# Fitting a minibinder to an acidic, aromatic face of a ferritin-like protein

A surface that mixes charged and greasy side chains poses an awkward problem for a binder. Carboxylates are costly to pull out of water unless they receive a polar partner, while aromatic rings and aliphatic chains prefer to be covered. The site in this study, on a ferritin-like domain-containing protein from Halobacteroidaceae, had both: glutamates lay among tyrosine, phenylalanine, tryptophan and leucine side chains.

The target sequence, possibly one domain of a larger protein: MKNSPLDLAIELEKKGHEYYQKHAATAENPLAKKVLSSLASQELDHIDDIKEIAEGKKLFDPDSDQAIDDLEAEVKEVFNNFSKQERQGWKAENKKVYEHAMKLEKDIYETYQQLAEEAEDEDQKKFFQSLMKEESKHLEAIENVYFYLTKPKEWLAQEESKVWNWMNL

The starting design, an 86-residue minibinder: SPFAGLSDRELGERLLALFREVVDAGRDPFEEVFPPVTSGELKRFAAYLRAEVESMPPFSPEAKLYREAVNYAAVAALRAERRERQ

Predicted structure:
Amino acid sequence: MKNSPLDLAIELEKKGHEYYQKHAATAENPLAKKVLSSLASQELDHIDDIKEIAEGKKLFDPDSDQAIDDLEAEVKEVFNNFSKQERQGWKAENKKVYEHAMKLEKDIYETYQQLAEEAEDEDQKKFFQSLMKEESKHLEAIENVYFYLTKPKEWLAQEESKVWNWMNL
Amino acid sequence: SPFAGLSDRELGERLLALFREVVDAGRDPFEEVFPPVTSGELKRFAAYLRAEVESMPPFSPEAKLYREAVNYAAVAALRAERRERQ
Repeated sequence: MKNSPLDLAIELEKKGHEYYQKHAATAENPLAKKVLSSLASQELDHIDDIKEIAEGKKLFDPDSDQAIDDLEAEVKEVFNNFSKQERQGWKAENKKVYEHAMKLEKDIYETYQQLAEEAEDEDQKKFFQSLMKEESKHLEAIENVYFYLTKPKEWLAQEESKVWNWMNL
Repeated sequence: SPFAGLSDRELGERLLALFREVVDAGRDPFEEVFPPVTSGELKRFAAYLRAEVESMPPFSPEAKLYREAVNYAAVAALRAERRERQ
């Protein structure tokens, strides 16, 4: 029997969860570990939401940005819990992990885009479009970690940690 | 400043054109010498790009260029602030 669109969405979210959880477990950089752990947790929340919406137990809320606000608070906590000297000693991570993560998010986003285009009613279409928006936020989070870890290296040494919020300028 | 008196859109378009030229040539924007630009102008540039990119397909090459330029502008603005305080 062919998978339903919601079953496909759950399968993709499970793949994302497994990837982020695996690399969070082995990450030595506290920022990378926090971001990857948060994305892994968000993938589980998406699975629960999809199941509850499919069962009629939960209505879609298009105004919720809670997941991205939670990530920003968690990143701020990482910076607050480490001195500037400690942050300067953070190890570089394997950047290929983040390059692969960006490809994964692209594949998930494009799948939801196709599902939204093939949707038979407006409520289902809006649901898949909301999932597209969440995956674009994941892309931005991953890109910001990738940028922080790869360019420019000297800005941590010059007490630029307050600049981490520059994505919200 | 060569950018004095420009609107947010004019400033944003001018700086993006310079950034794009460097990237298209395969050069590193952090190693380039750009015309003098203030930290305030770089913050306006970043704000312009963030507003424009919100309506773009996020995985498009153009959206990626805009997000790269935002990240560049944030670092460049901090560097410019430090020069301006000295």

All structures and outcomes here were computed, and none was measured by experiment.

In the starting model, the binder's helix 4 ran past the target's E143, F147, E154 and W166. Helix 3 met the end of the target chain around L169, and a binder loop carrying P58 and F59 lay against the target's Y109. Each mutant was made from the best design so far, the working design, and compared with it. Throughout, residues numbered above 100 belong to the target, and the rest to the binder.

## Helix 3 and the target's tail

The first mutation, A47L, enlarged a helix 3 alanine that had no consistent contact with the target. The A47L variant of the binder was predicted to gain affinity. The new leucine rested against the target's L169, and nearby K43 settled onto W166, although R50 gave up its hydrogen bonds to the backbone of W166 and L169. Leucine probably reached a nonpolar surface that alanine's methyl group was too short to cover. This mutant became the working design.

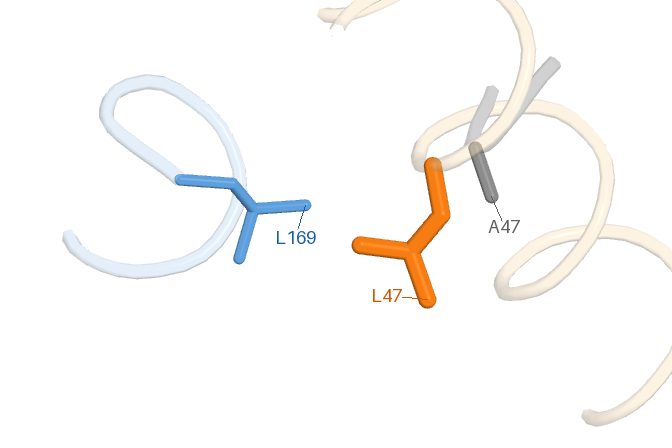
A47L beside the target's L169, with the old side chain in gray, the new one in orange and the target in blue. Each close-up shows one of several predicted models, with close polar atoms joined by dashes; the text follows the consensus of the predictions, so the two can differ.

## Helix 4 and the neighboring loop

R67K/R85K exchanged two arginines of helix 4 for lysines. R67 had lain against the target's E140 and formed a salt bridge with E143, while R85 had paired with E159. With R67K/R85K, the predicted affinity of the binder for the target fell sharply. K67 still bridged to E143 but left E140, K85 found no lasting partner, and the hydrogen bond from N71 to N144 was among the contacts lost elsewhere. Lysine preserves the charge but lacks arginine's broad, flat guanidinium group, which may have mattered at either position. The pair was dropped.

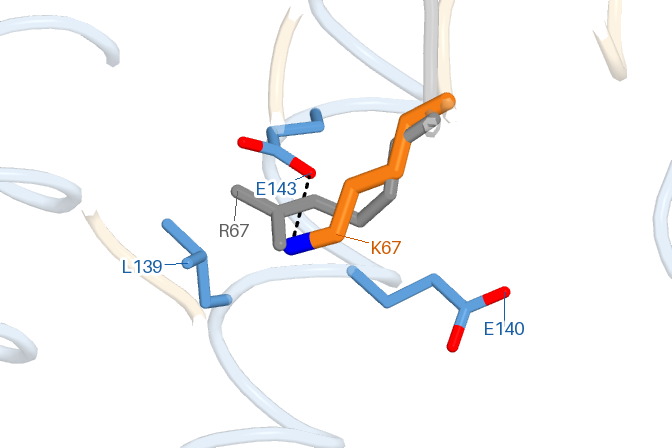
R67K, shown with the target's L139, E140 and E143.

L78P put a proline in helix 4, where leucine had touched the target's E159 and V163. In silico, this variant's affinity declined relative to the working design. The proline only grazed Q158, and the binder shifted on the target, parting K43 from W166 and Y72 from F147. Proline has no backbone NH to donate within a helix and offers less surface than leucine, so it may have unsettled the way this particular design sat.

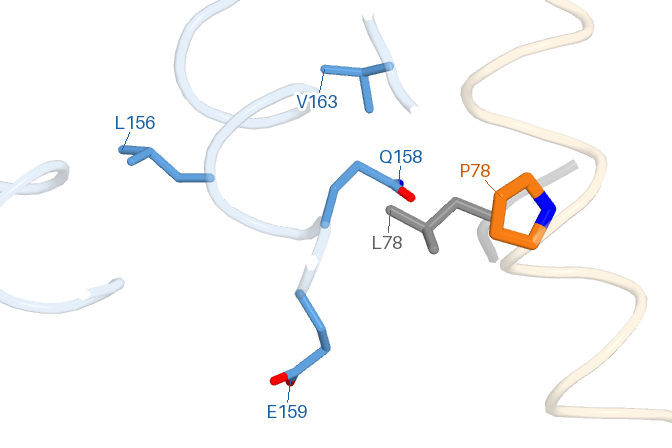
L78P, shown with the target's L156, Q158, E159 and V163.

P58L/R79K changed a loop proline that had rested on the target's Y109 and S136, along with a helix 4 arginine paired with E154. The models suggested that this variant probably bound the target much worse. The local contacts did not explain why: L58 kept both partners and added L139, and K79 retained the salt bridge. Elsewhere, some contacts formed and others lapsed, including that of F59 with E105. Losing proline's rigidity might have loosened the loop, but neither mutation was tried alone.

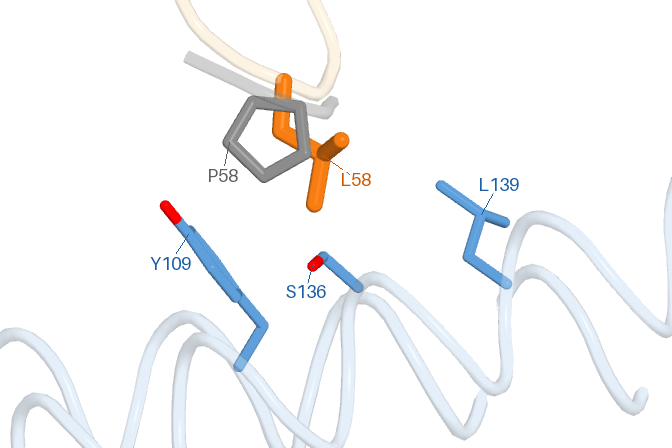
P58L, shown with the target's Y109, S136 and L139.

N71I replaced a helix 4 asparagine that had hydrogen-bonded to the target's N144 while touching F147 and M167. The mutation was computed to be strongly unfavorable for binding. Isoleucine stayed against F147 but lost the other partners. Its side chain cannot form hydrogen bonds, so a likely cost was leaving the amide of N144 without a polar neighbor. The working design still carried only A47L.

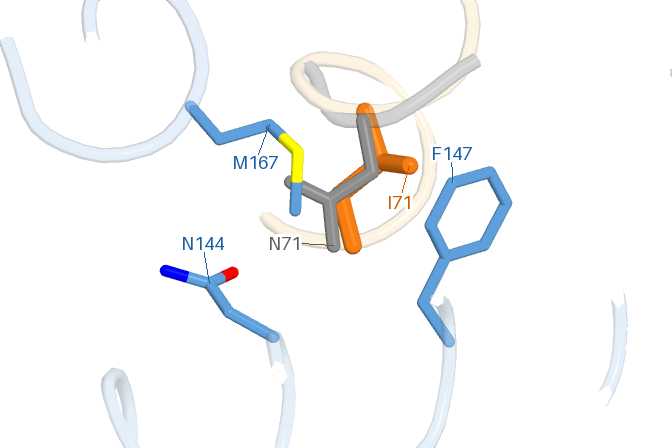
N71I, shown with the target's N144, F147 and M167.

## Position 50 and the rim of the interface

R50K altered a helix 3 arginine that, in the working design, formed a salt bridge with the target's E140 and leaned on L169. The R50K variant kept its predicted affinity. Lysine held on to L169 but not to E140, while K64 picked up a salt bridge with E143 and R67 reached L139. Either the bridge to E140 was dispensable or the new contacts made up for it. With no clear gain, the mutation was not carried forward.

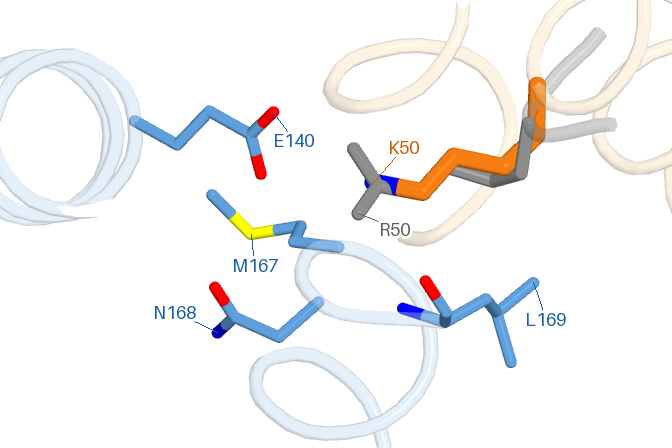
R50K, shown with the target's E140, M167, N168 and L169.

On helix 2, F30V trimmed a phenylalanine that had lain against the target's E154. With F30V, the modelled affinity stayed about where it was. Valine made no persistent contact, and K43 slipped off W166. An aromatic ring beside a glutamate is not an especially good chemical match, which may be why removing it cost so little. F30 remained in the working design.

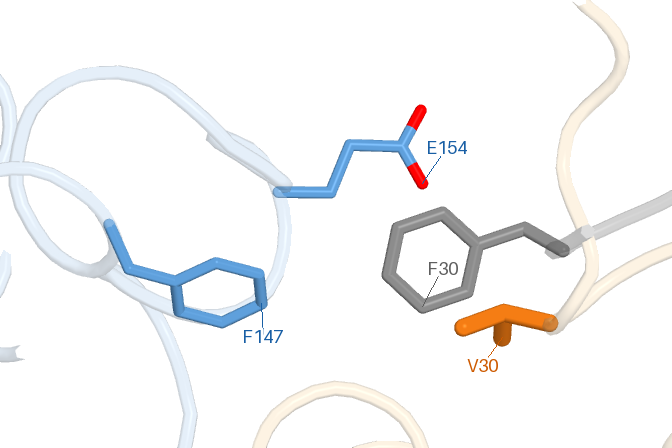
F30V, shown with the target's F147 and E154.

E81Q removed the charge from a helix 4 glutamate that had only brushed the target's W166. In silico, the variant's affinity was on par with that of the working design. Glutamine had no regular partner, and L78 lost touch with E159. Position 81 seemed too peripheral for its charge to count, and the glutamate stayed.

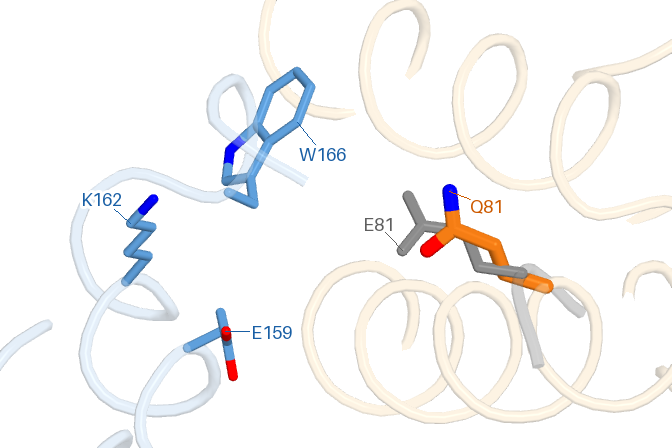
E81Q, shown with the target's E159, K162 and W166.

R50E reversed the charge of the helix 3 arginine that paired with the target's E140 and touched L169. By prediction, this variant probably bound the target worse. The glutamate merely skimmed W166 and M167, and the binder moved, losing contacts made by K43, Y72 and L78. Since lysine had been tolerated here without the salt bridge, the trouble was more plausibly repulsion from E140, the loss of packing against L169, or both.

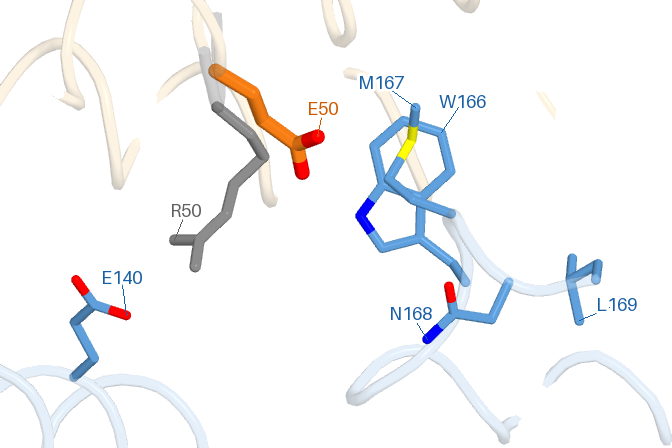
R50E, shown with the target's E140, W166, M167, N168 and L169.

## The target's helices around E143 and Y109

P36R/N71R introduced two arginines. One replaced a loop proline with no stable target contact, and the other replaced the helix 4 asparagine that hydrogen-bonded to N144 and touched F147 and M167. The pair was predicted to be favorable for binding. R36 did not engage the target, but R71 preserved the hydrogen bond to N144 and the contact with F147, and it also lay along E143 and formed a salt bridge with it.

Unlike isoleucine, arginine offers both a nonpolar stem for an aromatic ring and a polar tip for an amide or carboxylate. That made N71R the likelier source of the gain, although a contribution from P36R could not be excluded. Both mutations joined A47L in the working design.

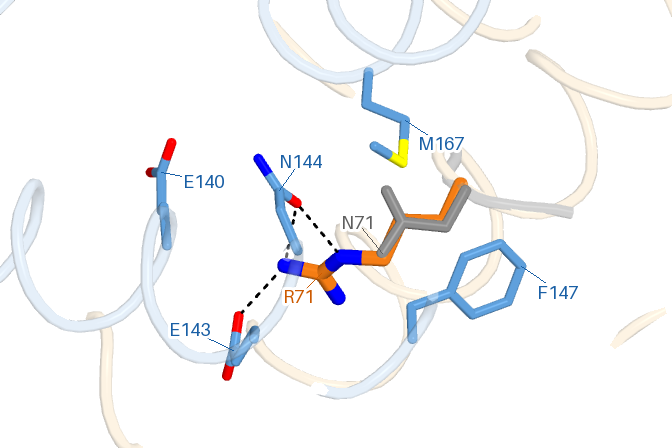
N71R, shown with the target's E140, E143, N144, F147 and M167.

F59A/E68I changed the loop phenylalanine nestled among the target's E105, K106, Y109 and L139, together with a helix 4 glutamate that touched F147. This variant was predicted to lose a great deal of affinity. The binder could not be placed reliably on the target, so there were no new contacts to interpret. Removing a large ring from such a well-surrounded spot could have cost the loop its anchor, but E68I may have shared the blame.

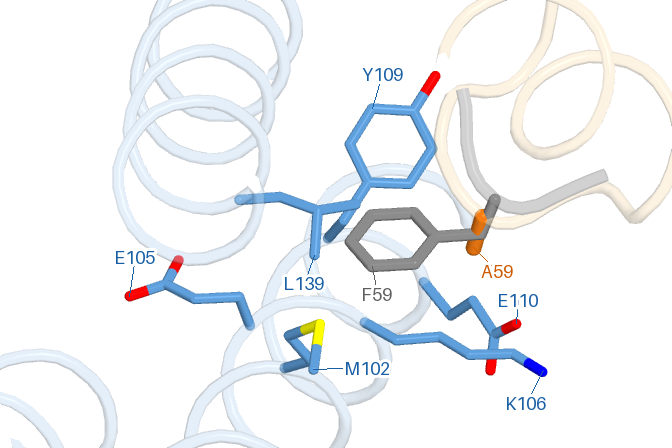
F59A, shown with the target's M102, E105, K106, Y109, E110 and L139.

K43G/R67N removed a helix 3 lysine that by now only grazed the target's W166, and shortened the arginine that lay on E140 and bridged to E143. With these mutations, the computed affinity fell steeply. G43 remained marginal, and N67 scarcely reached E140 and made no salt bridge. A new pairing of E81 with K162 did not compensate. Both mutants that replaced R67 fared badly, which suggested a need for arginine's reach and charge, though each carried a second mutation.

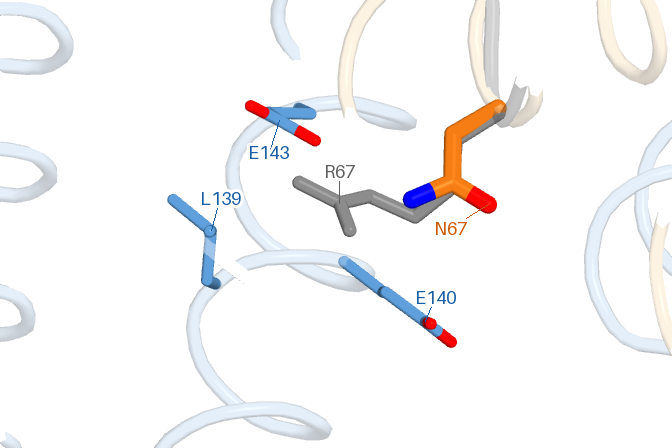
R67N, shown with the target's L139, E140 and E143.

## Helix 4 beside W166 and the E159 loop

K64G/A74V made two changes in helix 4, at a lysine in glancing contact with the target's E143 and an alanine that sat against W166. In silico, the variant's affinity was level with that of the working design. G64 had no steady partner, while V74 touched V163 as well as W166, and R50 gained a hydrogen bond to the backbone of M167. The extra packing may have been offset by glycine's poor fit to a helix, or both changes may have mattered little. Neither was adopted.

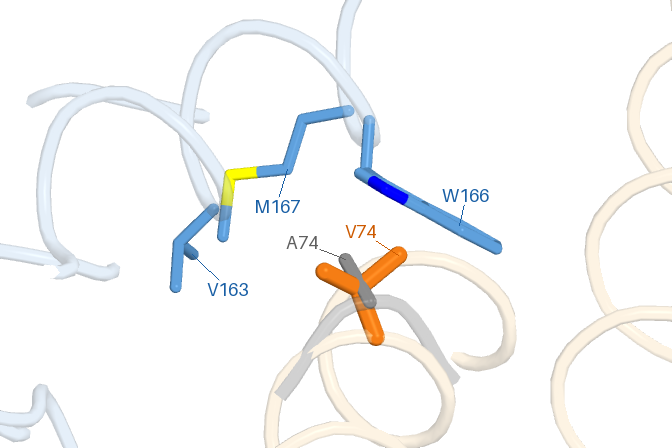
A74V, shown with the target's V163, W166 and M167.

L78P was then tried in the newer working design, where the leucine lay against the target's E159 and K162. This time the variant was expected to bind about equally well, even though the proline made no lasting target contact. The same mutation had been harmful earlier, so its effect appeared to depend on the rest of the binder. Perhaps the contacts of R71 now steadied helix 4 enough to make the leucine less important. L78 was retained.

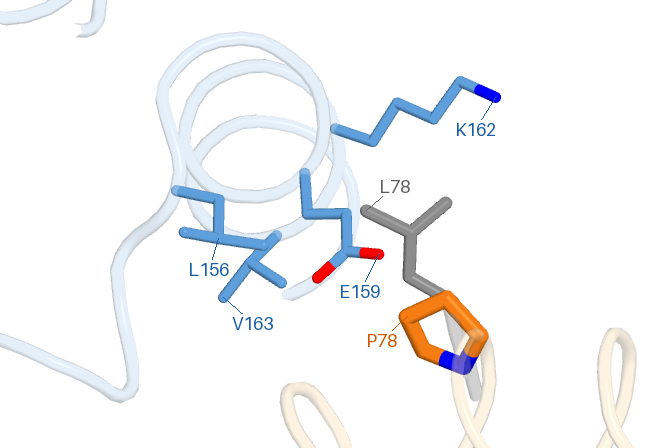
L78P, shown with the target's L156, E159, K162 and V163.

A77L enlarged a helix 4 alanine that had no regular contact with the target. The mutation was predicted to be neutral for binding. Leucine reached W166, and R50 regained its contact with L169, yet neither brought a clear benefit. With A74 already against that tryptophan, there may have been little left to gain by covering it further. The mutant was set aside.

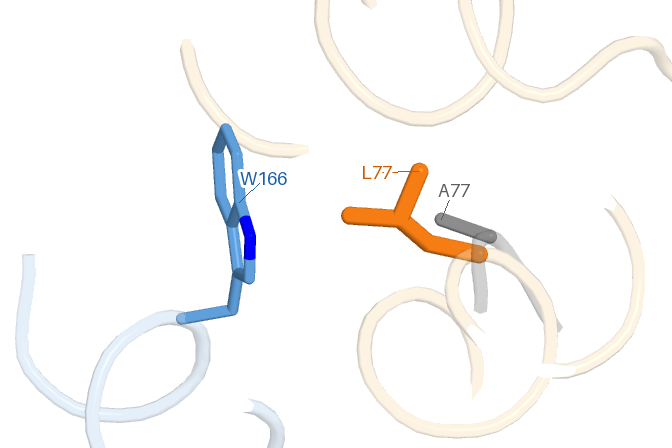
A77L, shown with the target's W166.

R82N shortened a helix 4 arginine that had rested on the target's L156 and formed a salt bridge with E159. In the models, the R82N variant kept its affinity. Asparagine lost both interactions and made only fleeting contact with Q158. Salt bridges at the edge of an interface often contribute little because water competes for both partners, and that may have been the case here. The working design did not change.

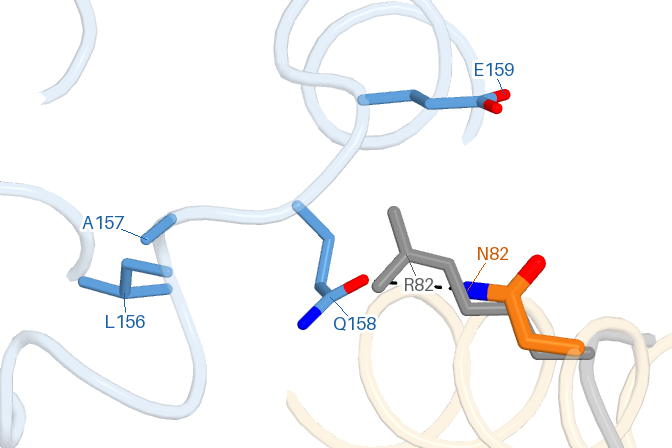
R82N, shown with the target's L156, A157, Q158 and E159.

E81K reversed the charge of a helix 4 glutamate that had no steady target partner in this working design. With E81K, the predicted affinity stayed essentially where it was. Lysine found no partner either, and it was not kept. Together with E81Q, this suggested that position 81 was largely indifferent to charge.

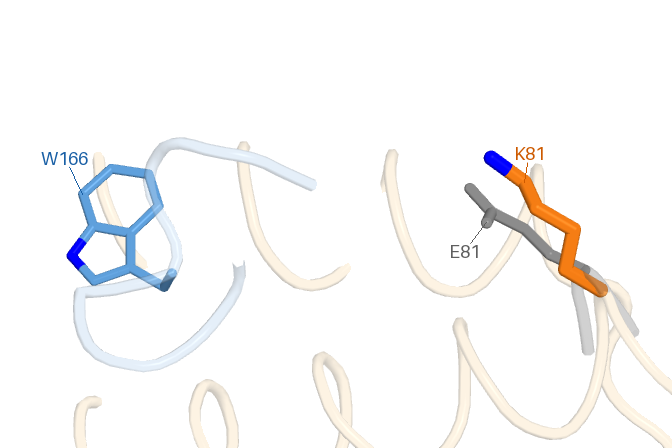
E81K, shown with the target's W166.

## What this surface asked of a binder

The best design overall was P36R/A47L/N71R, which was predicted to bind far better than the starting design and had a confidently modelled interface.

Its sequence: SPFAGLSDRELGERLLALFREVVDAGRDPFEEVFPRVTSGELKRFALYLRAEVESMPPFSPEAKLYREAVRYAAVAALRAERRERQ

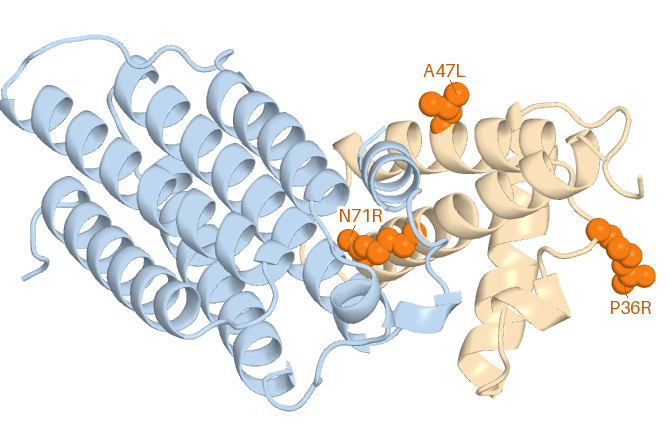
The final complex, with the target in pale blue, the binder in pale orange and the side chains that differ from the start as orange spheres.

The predictions favored long, positively charged side chains facing the target's E140 and E143. Arginine appeared to suit binder position 67, and also position 71, where it could pair with E143, hydrogen-bond to N144 and cover F147 at once. Position 50 accepted either arginine or lysine. Around this polar center, the favored design kept P58 and the aromatic F59 against Y109, Y72 against F147, A74 against W166 and R79 paired with E154, although none of these was tested alone. Leucine was preferred to alanine at position 47, even though its contact with L169 was not a steady feature of the final model.

The predictions argued against an acid at position 50 and against a purely nonpolar side chain such as isoleucine at 71. With less certainty, because the mutations came in pairs, they also discouraged replacing R67 or disturbing P58 and F59. Proline at 78 was at best tolerated. The substitutions tried at positions 30, 77, 81 and 82 made little difference, and extra bulk against W166 brought no predicted gain.